Scientist: The target is ferrous iron transport protein A from Clostridium: MLPINLVKEGEIVEIQKLALKEDFAKRMMEIGLVAGNKITVVKNDGRCIIISIGESRFALDMTLARKIMIKE

The starting binder is a nanobody: QVQLQESGGGLVQAGGSLRLSCAASGYSISNLVMAWYRQAPGKEREFVAAISENGYLIYADSVKGRFTISRDNAKNTVYLQMNSLKPEDTAVYYCAAIPTDDDDDDDYWGQGTQVTVSS

Folding the sequences together gives this model.
Amino acid sequence: MLPINLVKEGEIVEIQKLALKEDFAKRMMEIGLVAGNKITVVKNDGRCIIISIGESRFALDMTLARKIMIKE
Amino acid sequence: QVQLQESGGGLVQAGGSLRLSCAASGYSISNLVMAWYRQAPGKEREFVAAISENGYLIYADSVKGRFTISRDNAKNTVYLQMNSLKPEDTAVYYCAAIPTDDDDDDDYWGQGTQVTVSS
């Protein structure tokens, strides 16, 4: 598995797990960060990551992005 | 706690090669994502290469085809083979370990090793 901050922009990836404590992970799952869900990395310049989940976009800081693990 | 120690840096002519090593201790790297970053003077730290616990490889576009990351889990060590070096590769190179567990642990970083590429 790889943290999402290493994914190049424009790529579609599948979430494997969240490397977060249970309460915070549940909150992230509510926005669609769920194991097996496919998401798009819209922007990644190494400092700012924007992901798309369905029709919604979310900006992630790098601390959070390193905790979103995707399938290879 | 994972402790990381980089080695293998030095002064090399443009077009030359170096091999960096990152020895880990205190924890097995076999289940970690391992990465190399670099920081040139006056610039922000940038991603160079990563290898997943399953051996999947990622490279920054600027180093693709010239650099190779590898891991030896038996030696608890990660390598960066750097070929066709250019002056713009001059930086301090840092090894990083990225935990994959649910504990929300911070990444682990080495102290860095200097690579200087002269023309």

Where do they meet?

Colleague: Structures and outcomes here are computed rather than measured, with a model scoring each interface. Numbering is sequential along each chain, with no antibody scheme. The target offers a hydrophobic patch of M1, L2, P3, L6 and M69, which meets binder residues V33, F47, Y56, I58, I98 and T100. Its last residue, E72, hydrogen-bonds to CDR2. Its basic K17, K21, R66 and K67 face the acidic CDR3, while its K8 and R47 form salt bridges with framework D61 and E44.

Scientist: The first step is E53→L/T100→I. What do those binder residues touch, and how does the variant fare?

Colleague: E53 lies against target M1 and hydrogen-bonds to its backbone. T100 contacts target M1 and M69, and its backbone bonds to K17. The variant scores below the start, which remains our reference, meaning the best design so far. Its placement is too uncertain to read contacts, though leucine cannot make glutamate's side-chain hydrogen bond.

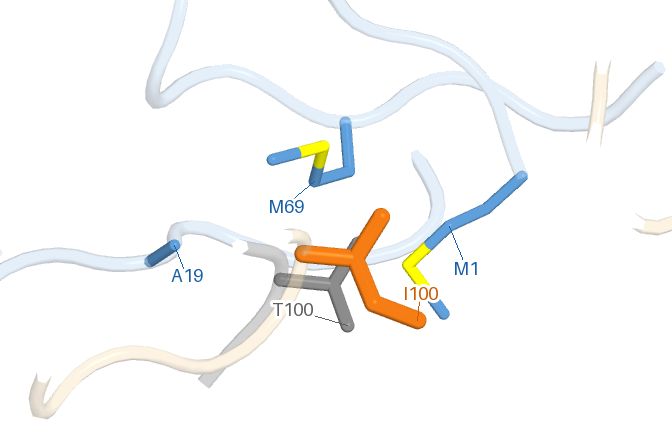
T100→I near target M1, A19 and M69, with the old side chain gray, the new one orange and target residues blue. Here and below, any dashes link polar atoms that lie close in one sampled model; the description keeps to bonds found in a majority of the models.

Scientist: What about E53→A/D105→N?

Colleague: Besides bonding to target M1, E53 sits near the like-charged E72. The backbone of D105 bonds to target K67. This pair comes out behind in the prediction, without a reliable binding geometry. Any relief from repulsion may be outweighed by losing the M1 bond or a negative charge in CDR3.

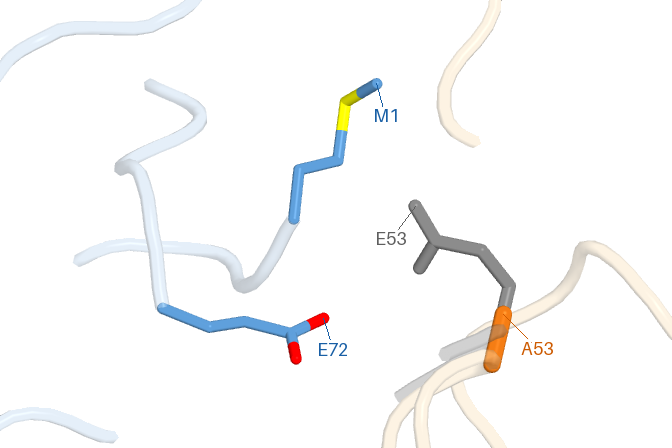
E53→A beside target M1 and E72.

Scientist: And E53→M/N54→H/I98→L?

Colleague: E53 and N54 hydrogen-bond to the two ends of the target chain, M1 and E72, and I98 in CDR3 rests against target P3. The variant is inferior by the score, and the model cannot place it firmly. Disrupted polar bonds or a different fit at the proline could each be responsible.

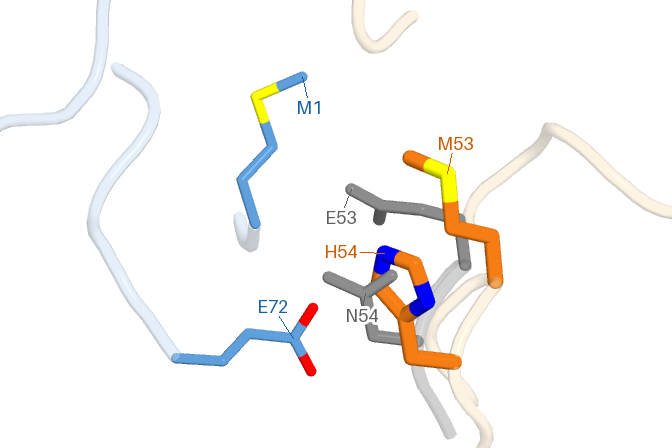
E53→M/N54→H with target M1 and E72.

Scientist: How does N54→S/D101→S/D102→E fare?

Colleague: N54 bonds to target E72, and D101 only grazes K17 and A19. D102 has a salt bridge with target K17 and a backbone bond with K21. The variant comes out ahead and becomes the reference. S54 keeps its hydrogen bond, and S101 stays peripheral. E102 keeps the salt bridge and now lies against target A19 and L20, though without the K21 bond. Its extra methylene may improve the fit, but no single mutation can take the credit.

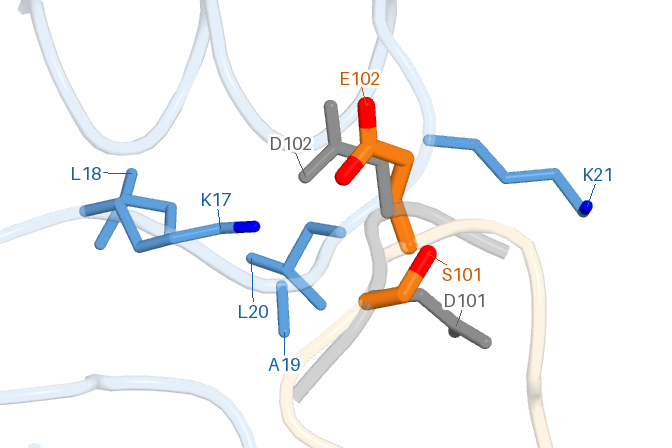
D101→S/D102→E along target K17 through K21.

Scientist: From there, what does S54→K/D107→F do?

Colleague: S54 bonds to target E72, while D107 lies against target R66 in a salt bridge. The variant scores far below the reference, with no dependable pose. Lysine could in principle pair with E72, but may be too long here, and phenylalanine offers the arginine no countercharge.

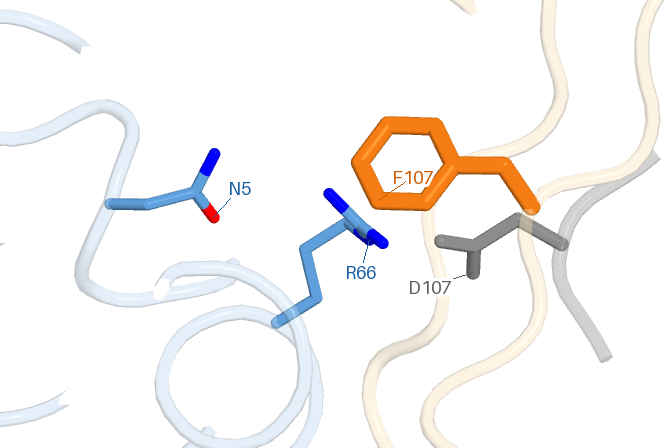
D107→F, overlaid on the reference pose, near target N5 and R66.

Scientist: Take E53→W/T100→M/S101→I.

Colleague: E53 and T100 both meet target M1, T100 also reaches M69 and K17, and S101 skims K17 and A19. The result is far inferior by the score, and its contacts are unresolved. All three replacements are larger and more hydrophobic, so crowding and the loss of E53's hydrogen bond are plausible causes.

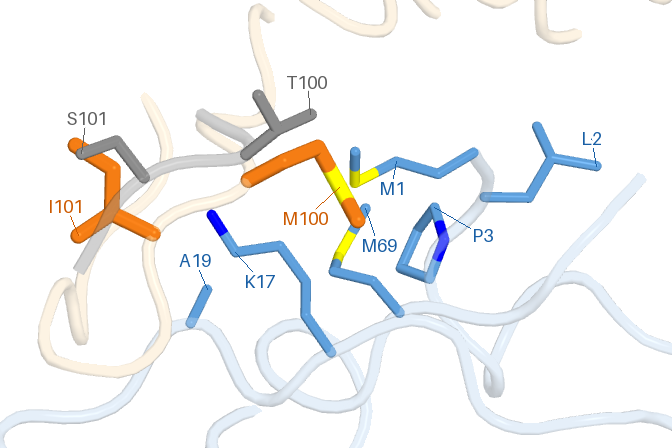
T100→M/S101→I, overlaid on the reference pose, with target M1, L2, P3, K17, A19 and M69.

Scientist: What happens with V33→T/S54→D?

Colleague: V33 in CDR1 sits against target P3, and S54 is a hydrogen-bond partner of target E72. The pair falls far behind, and the model settles on no clear arrangement. Threonine is about valine's size but brings a hydroxyl to a nonpolar patch, while aspartate would put a negative charge beside E72. Either could be costly.

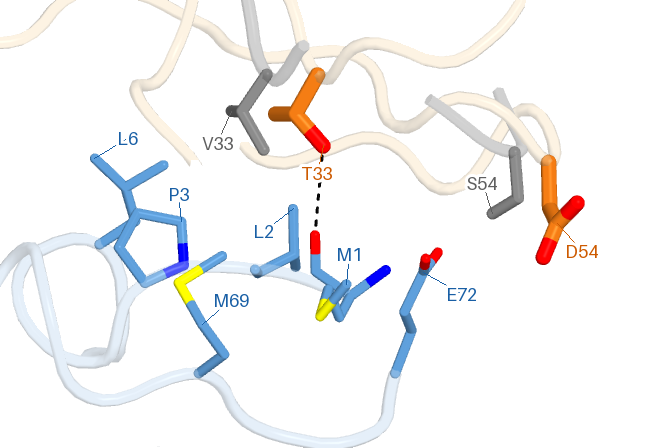
V33→T/S54→D with target M1, L2, P3, L6, M69 and E72.

Scientist: And with A50→T/I58→L/E102→Y?

Colleague: In CDR2, A50 just brushes target L6, and I58 contacts L2 and L6. E102 spans target K17, A19 and L20. This variant scores far below the reference and has no trustworthy pose. Tyrosine cannot keep the salt bridge, and the altered shapes at 50 and 58 may fit the leucines poorly.

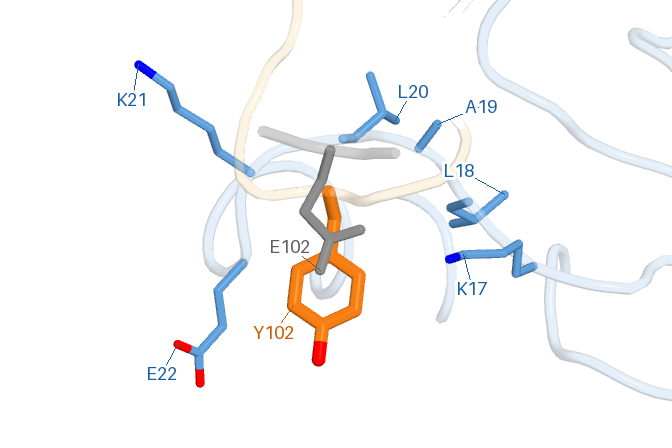
E102→Y along target K17 through E22.

Scientist: What about Y59→D alone?

Colleague: Y59, at the end of CDR2, makes only a glancing contact with target K8. The mutation is superior by the score and is carried forward. The backbone of D59 now hydrogen-bonds to K8. Elsewhere, V33 gains contact with target L2, and target R66 gains a backbone bond from D105 and a salt bridge from D106. An acid probably suits the nearby lysine, and the distant gains suggest the whole binder settles a little differently.

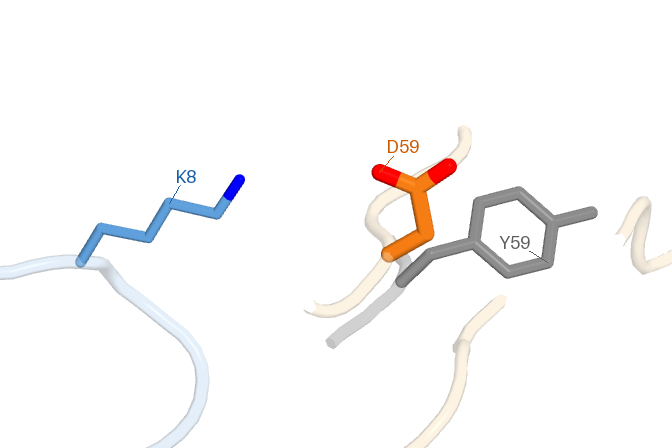
Y59→D beside target K8.

Scientist: Next is Y56→K/D104→E.

Colleague: Y56 lies against target L2 and E72, and the backbone of D104 bonds to target K67. The variant scores about level, so the reference stays. K56 retains contact with E72 but loses L2, and E104 keeps the backbone bond. A favorable charge near E72 might offset the lost hydrophobic contact.

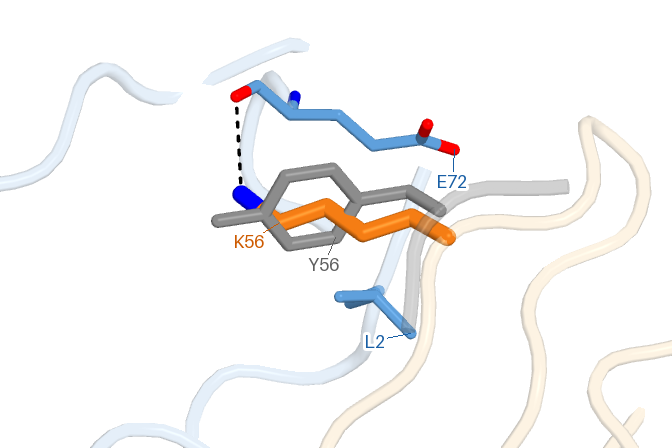
Y56→K with target L2 and E72.

Scientist: How about E53→H/T100→E?

Colleague: E53 bonds to the backbone of target M1, while T100 nestles against M1 and M69 and bonds to K17. The pair comes out far behind, with its position on the target uncertain. A carboxylate probably sits badly against two methionines, and histidine may not reproduce E53's bond.

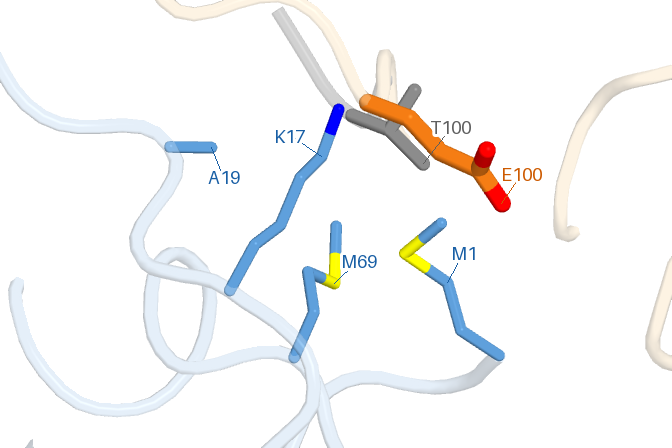
T100→E among target M1, K17, A19 and M69.

Scientist: What does V33→Y/Y56→M/D106→R give?

Colleague: V33 touches target L2 and P3, Y56 touches L2 and E72, and D106 pairs with R66. The variant is far inferior by the score, and no contacts can be assigned with confidence. Tyrosine may overfill the space at 33, and arginine at 106 would face another positive charge.

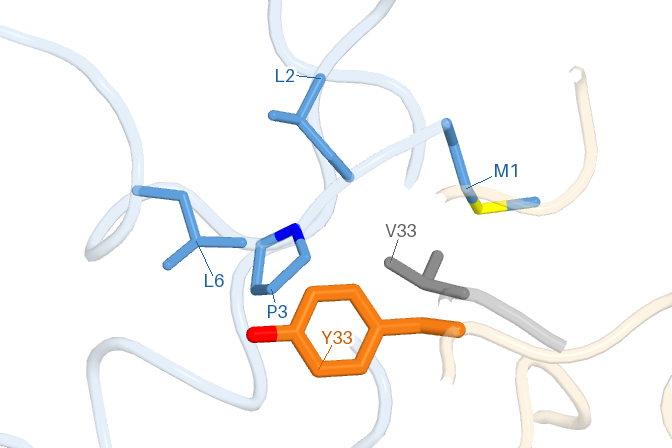
V33→Y near target M1, L2, P3 and L6.

Scientist: And E53→A/D59→Y, which restores the tyrosine?

Colleague: E53 bonds to target M1, and D59 to target K8. This scores below the reference. A53 has no stable partner, and Y59 hardly reaches K8. Although I58 regains contact with target L6, both D105 and D106 lose their bonds to R66. That reverses much of what Y59→D brings, so the alanine's share is unclear.

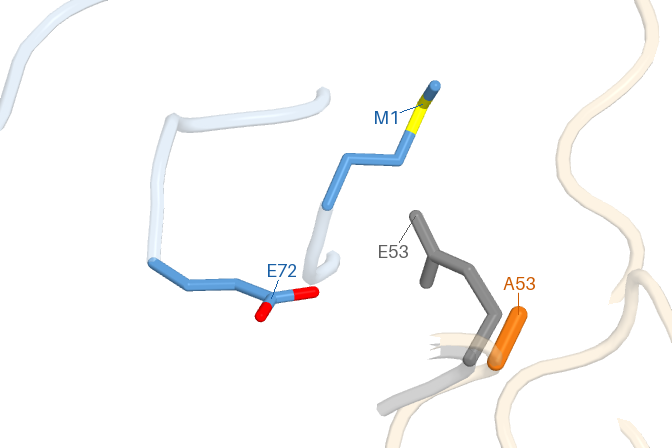
E53→A near target M1 and E72.

Scientist: What about T100→Y/S101→F?

Colleague: T100 contacts target M1 and M69 and has its backbone bond to K17. S101 lightly touches target A19 and K67. The variant comes out behind. Y100 still meets both methionines, and the backbone of F101 bonds to K67, but the K17 bond and D106's salt bridge with target R66 disappear. The two rings may displace CDR3.

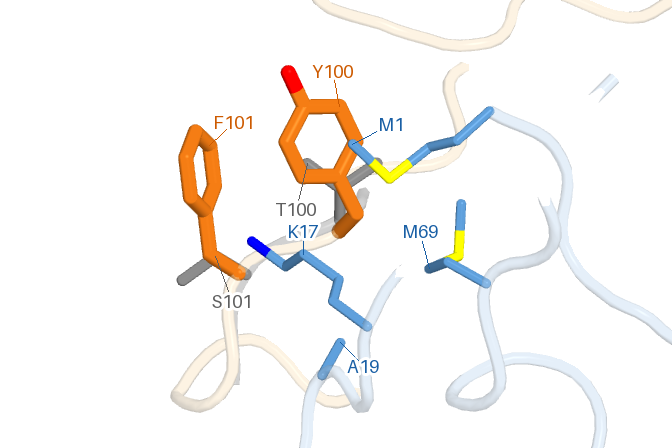
T100→Y/S101→F with target M1, K17, A19 and M69.

Scientist: Consider V33→I/I58→W/D106→S.

Colleague: V33 and I58 both rest against target L2, V33 also meets P3, and D106 bridges to R66. The variant scores far below the reference and cannot be placed reliably. Extra bulk around L2 may be the trouble, though the removed charge could contribute.

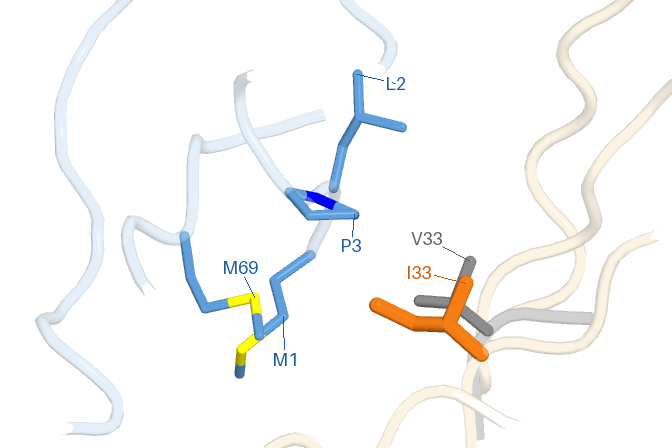
V33→I near target M1, L2, P3 and M69.

Scientist: How does Y56→F/D106→Y compare?

Colleague: Y56 contacts target L2 and E72, and D106 has its salt bridge with R66. The prediction is essentially unchanged, and the reference is kept. F56 makes both contacts, while Y106 merely brushes R66. This suggests that neither the hydroxyl at 56 nor that salt bridge is essential, perhaps because D107 can also pair with R66.

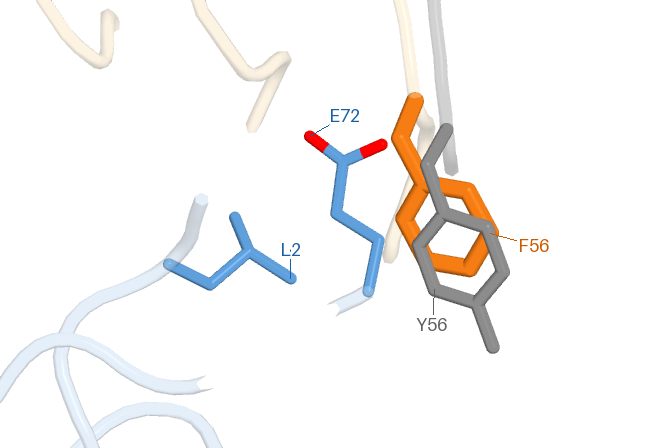
Y56→F beside target L2 and E72.

Scientist: And E53→L by itself?

Colleague: E53 bonds to the backbone of target M1, close to the negative E72. The mutation is inferior by the score. L53 scarcely touches either residue, and V33 loses contact with target L2. With this position isolated, the likely reading is that the hydrogen bond is worth more than the nearby repulsion costs.

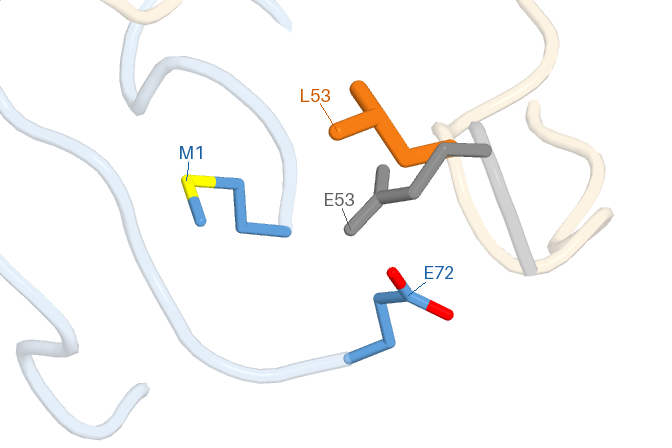
E53→L with target M1 and E72.

Scientist: What comes of L32→Y/D104→E?

Colleague: L32 in CDR1 has no persistent target contact, and D104 bonds through its backbone to target K67. The pair comes out far ahead and becomes the reference. Y32 also lacks a steady partner, E104 keeps the same bond, and E102 recovers a salt bridge with target K17 that the previous reference lacks. The contacts do not readily explain so large a gain. Since D104→E scores level when paired with Y56→K, Y32 may help by shaping the loops, but neither mutation appears alone.

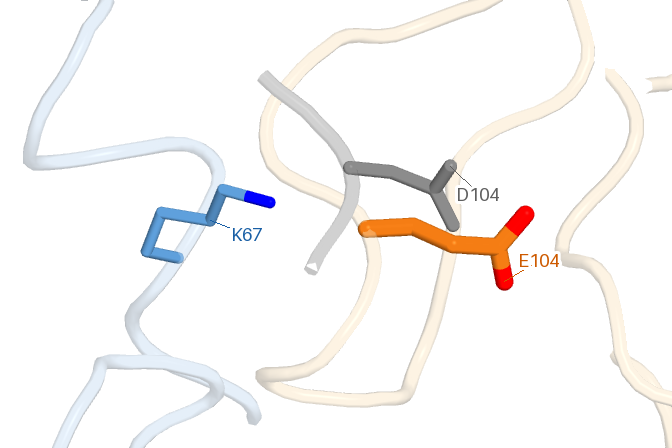
D104→E beside target K67.

Scientist: What about E102→M/D105→L?

Colleague: E102 pairs with target K17, lies along A19 and L20, and bonds through its backbone to K21. The backbone of D105 bonds to target R66 and K67. The variant scores far below the reference. M102 retains only A19. L105 touches K21 and keeps the K67 bond but loses R66, as does D106's salt bridge. Removing two acids probably spoils the loop's match to this basic surface.

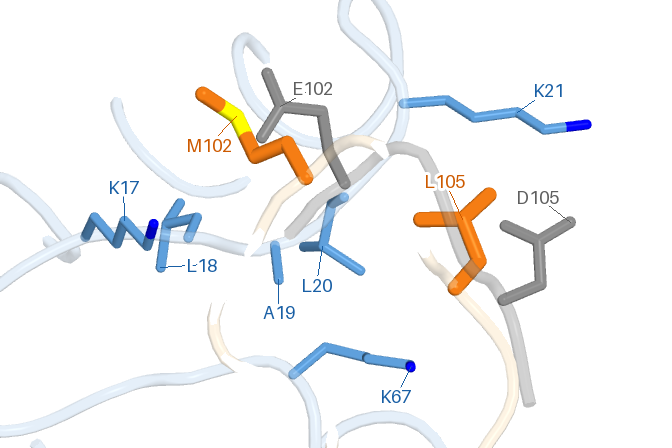
E102→M/D105→L with target K17 through K21 and K67.

Scientist: Which design is best overall?

Colleague: The one carrying L32→Y/N54→S/Y59→D/D101→S/D102→E/D104→E. It scores far above the start and has a confidently predicted interface. Its sequence is: QVQLQESGGGLVQAGGSLRLSCAASGYSISNYVMAWYRQAPGKEREFVAAISESGYLIDADSVKGRFTISRDNAKNTVYLQMNSLKPEDTAVYYCAAIPTSEDEDDDYWGQGTQVTVSS

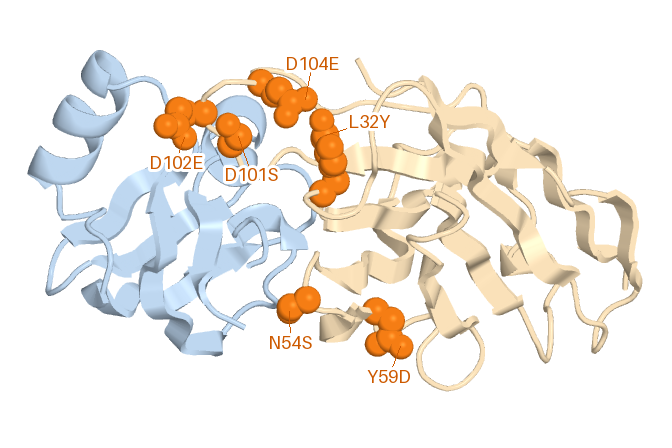
The final complex, with the target pale blue, the binder pale orange and side chains that differ from the start as orange spheres.

Scientist: So what does this target want from a binder?

Colleague: The predictions favor a close fit to its hydrophobic patch: binder V33 and I98 against P3, F47 against L6, and compact T100 against M1 and M69. Either tyrosine or phenylalanine at 56 covers target L2, and even lysine seems tolerated there. They also favor polar partners for the target's chain ends, with E53 bonding to M1 and the small S52 and S54 bonding to E72.

Around that patch, they favor binder acids facing target bases: D59 and D61 near K8, E44 at R47, E102 at K17, and the stretch from E104 to D107 along R66 and K67. Y32 with E104 is favored too, for unclear reasons. The predictions argue against replacing E53 or stripping several acids from CDR3. They also disfavor variants with added bulk at 33 or 100 or a charge at 54, though those mutations always appear alongside others.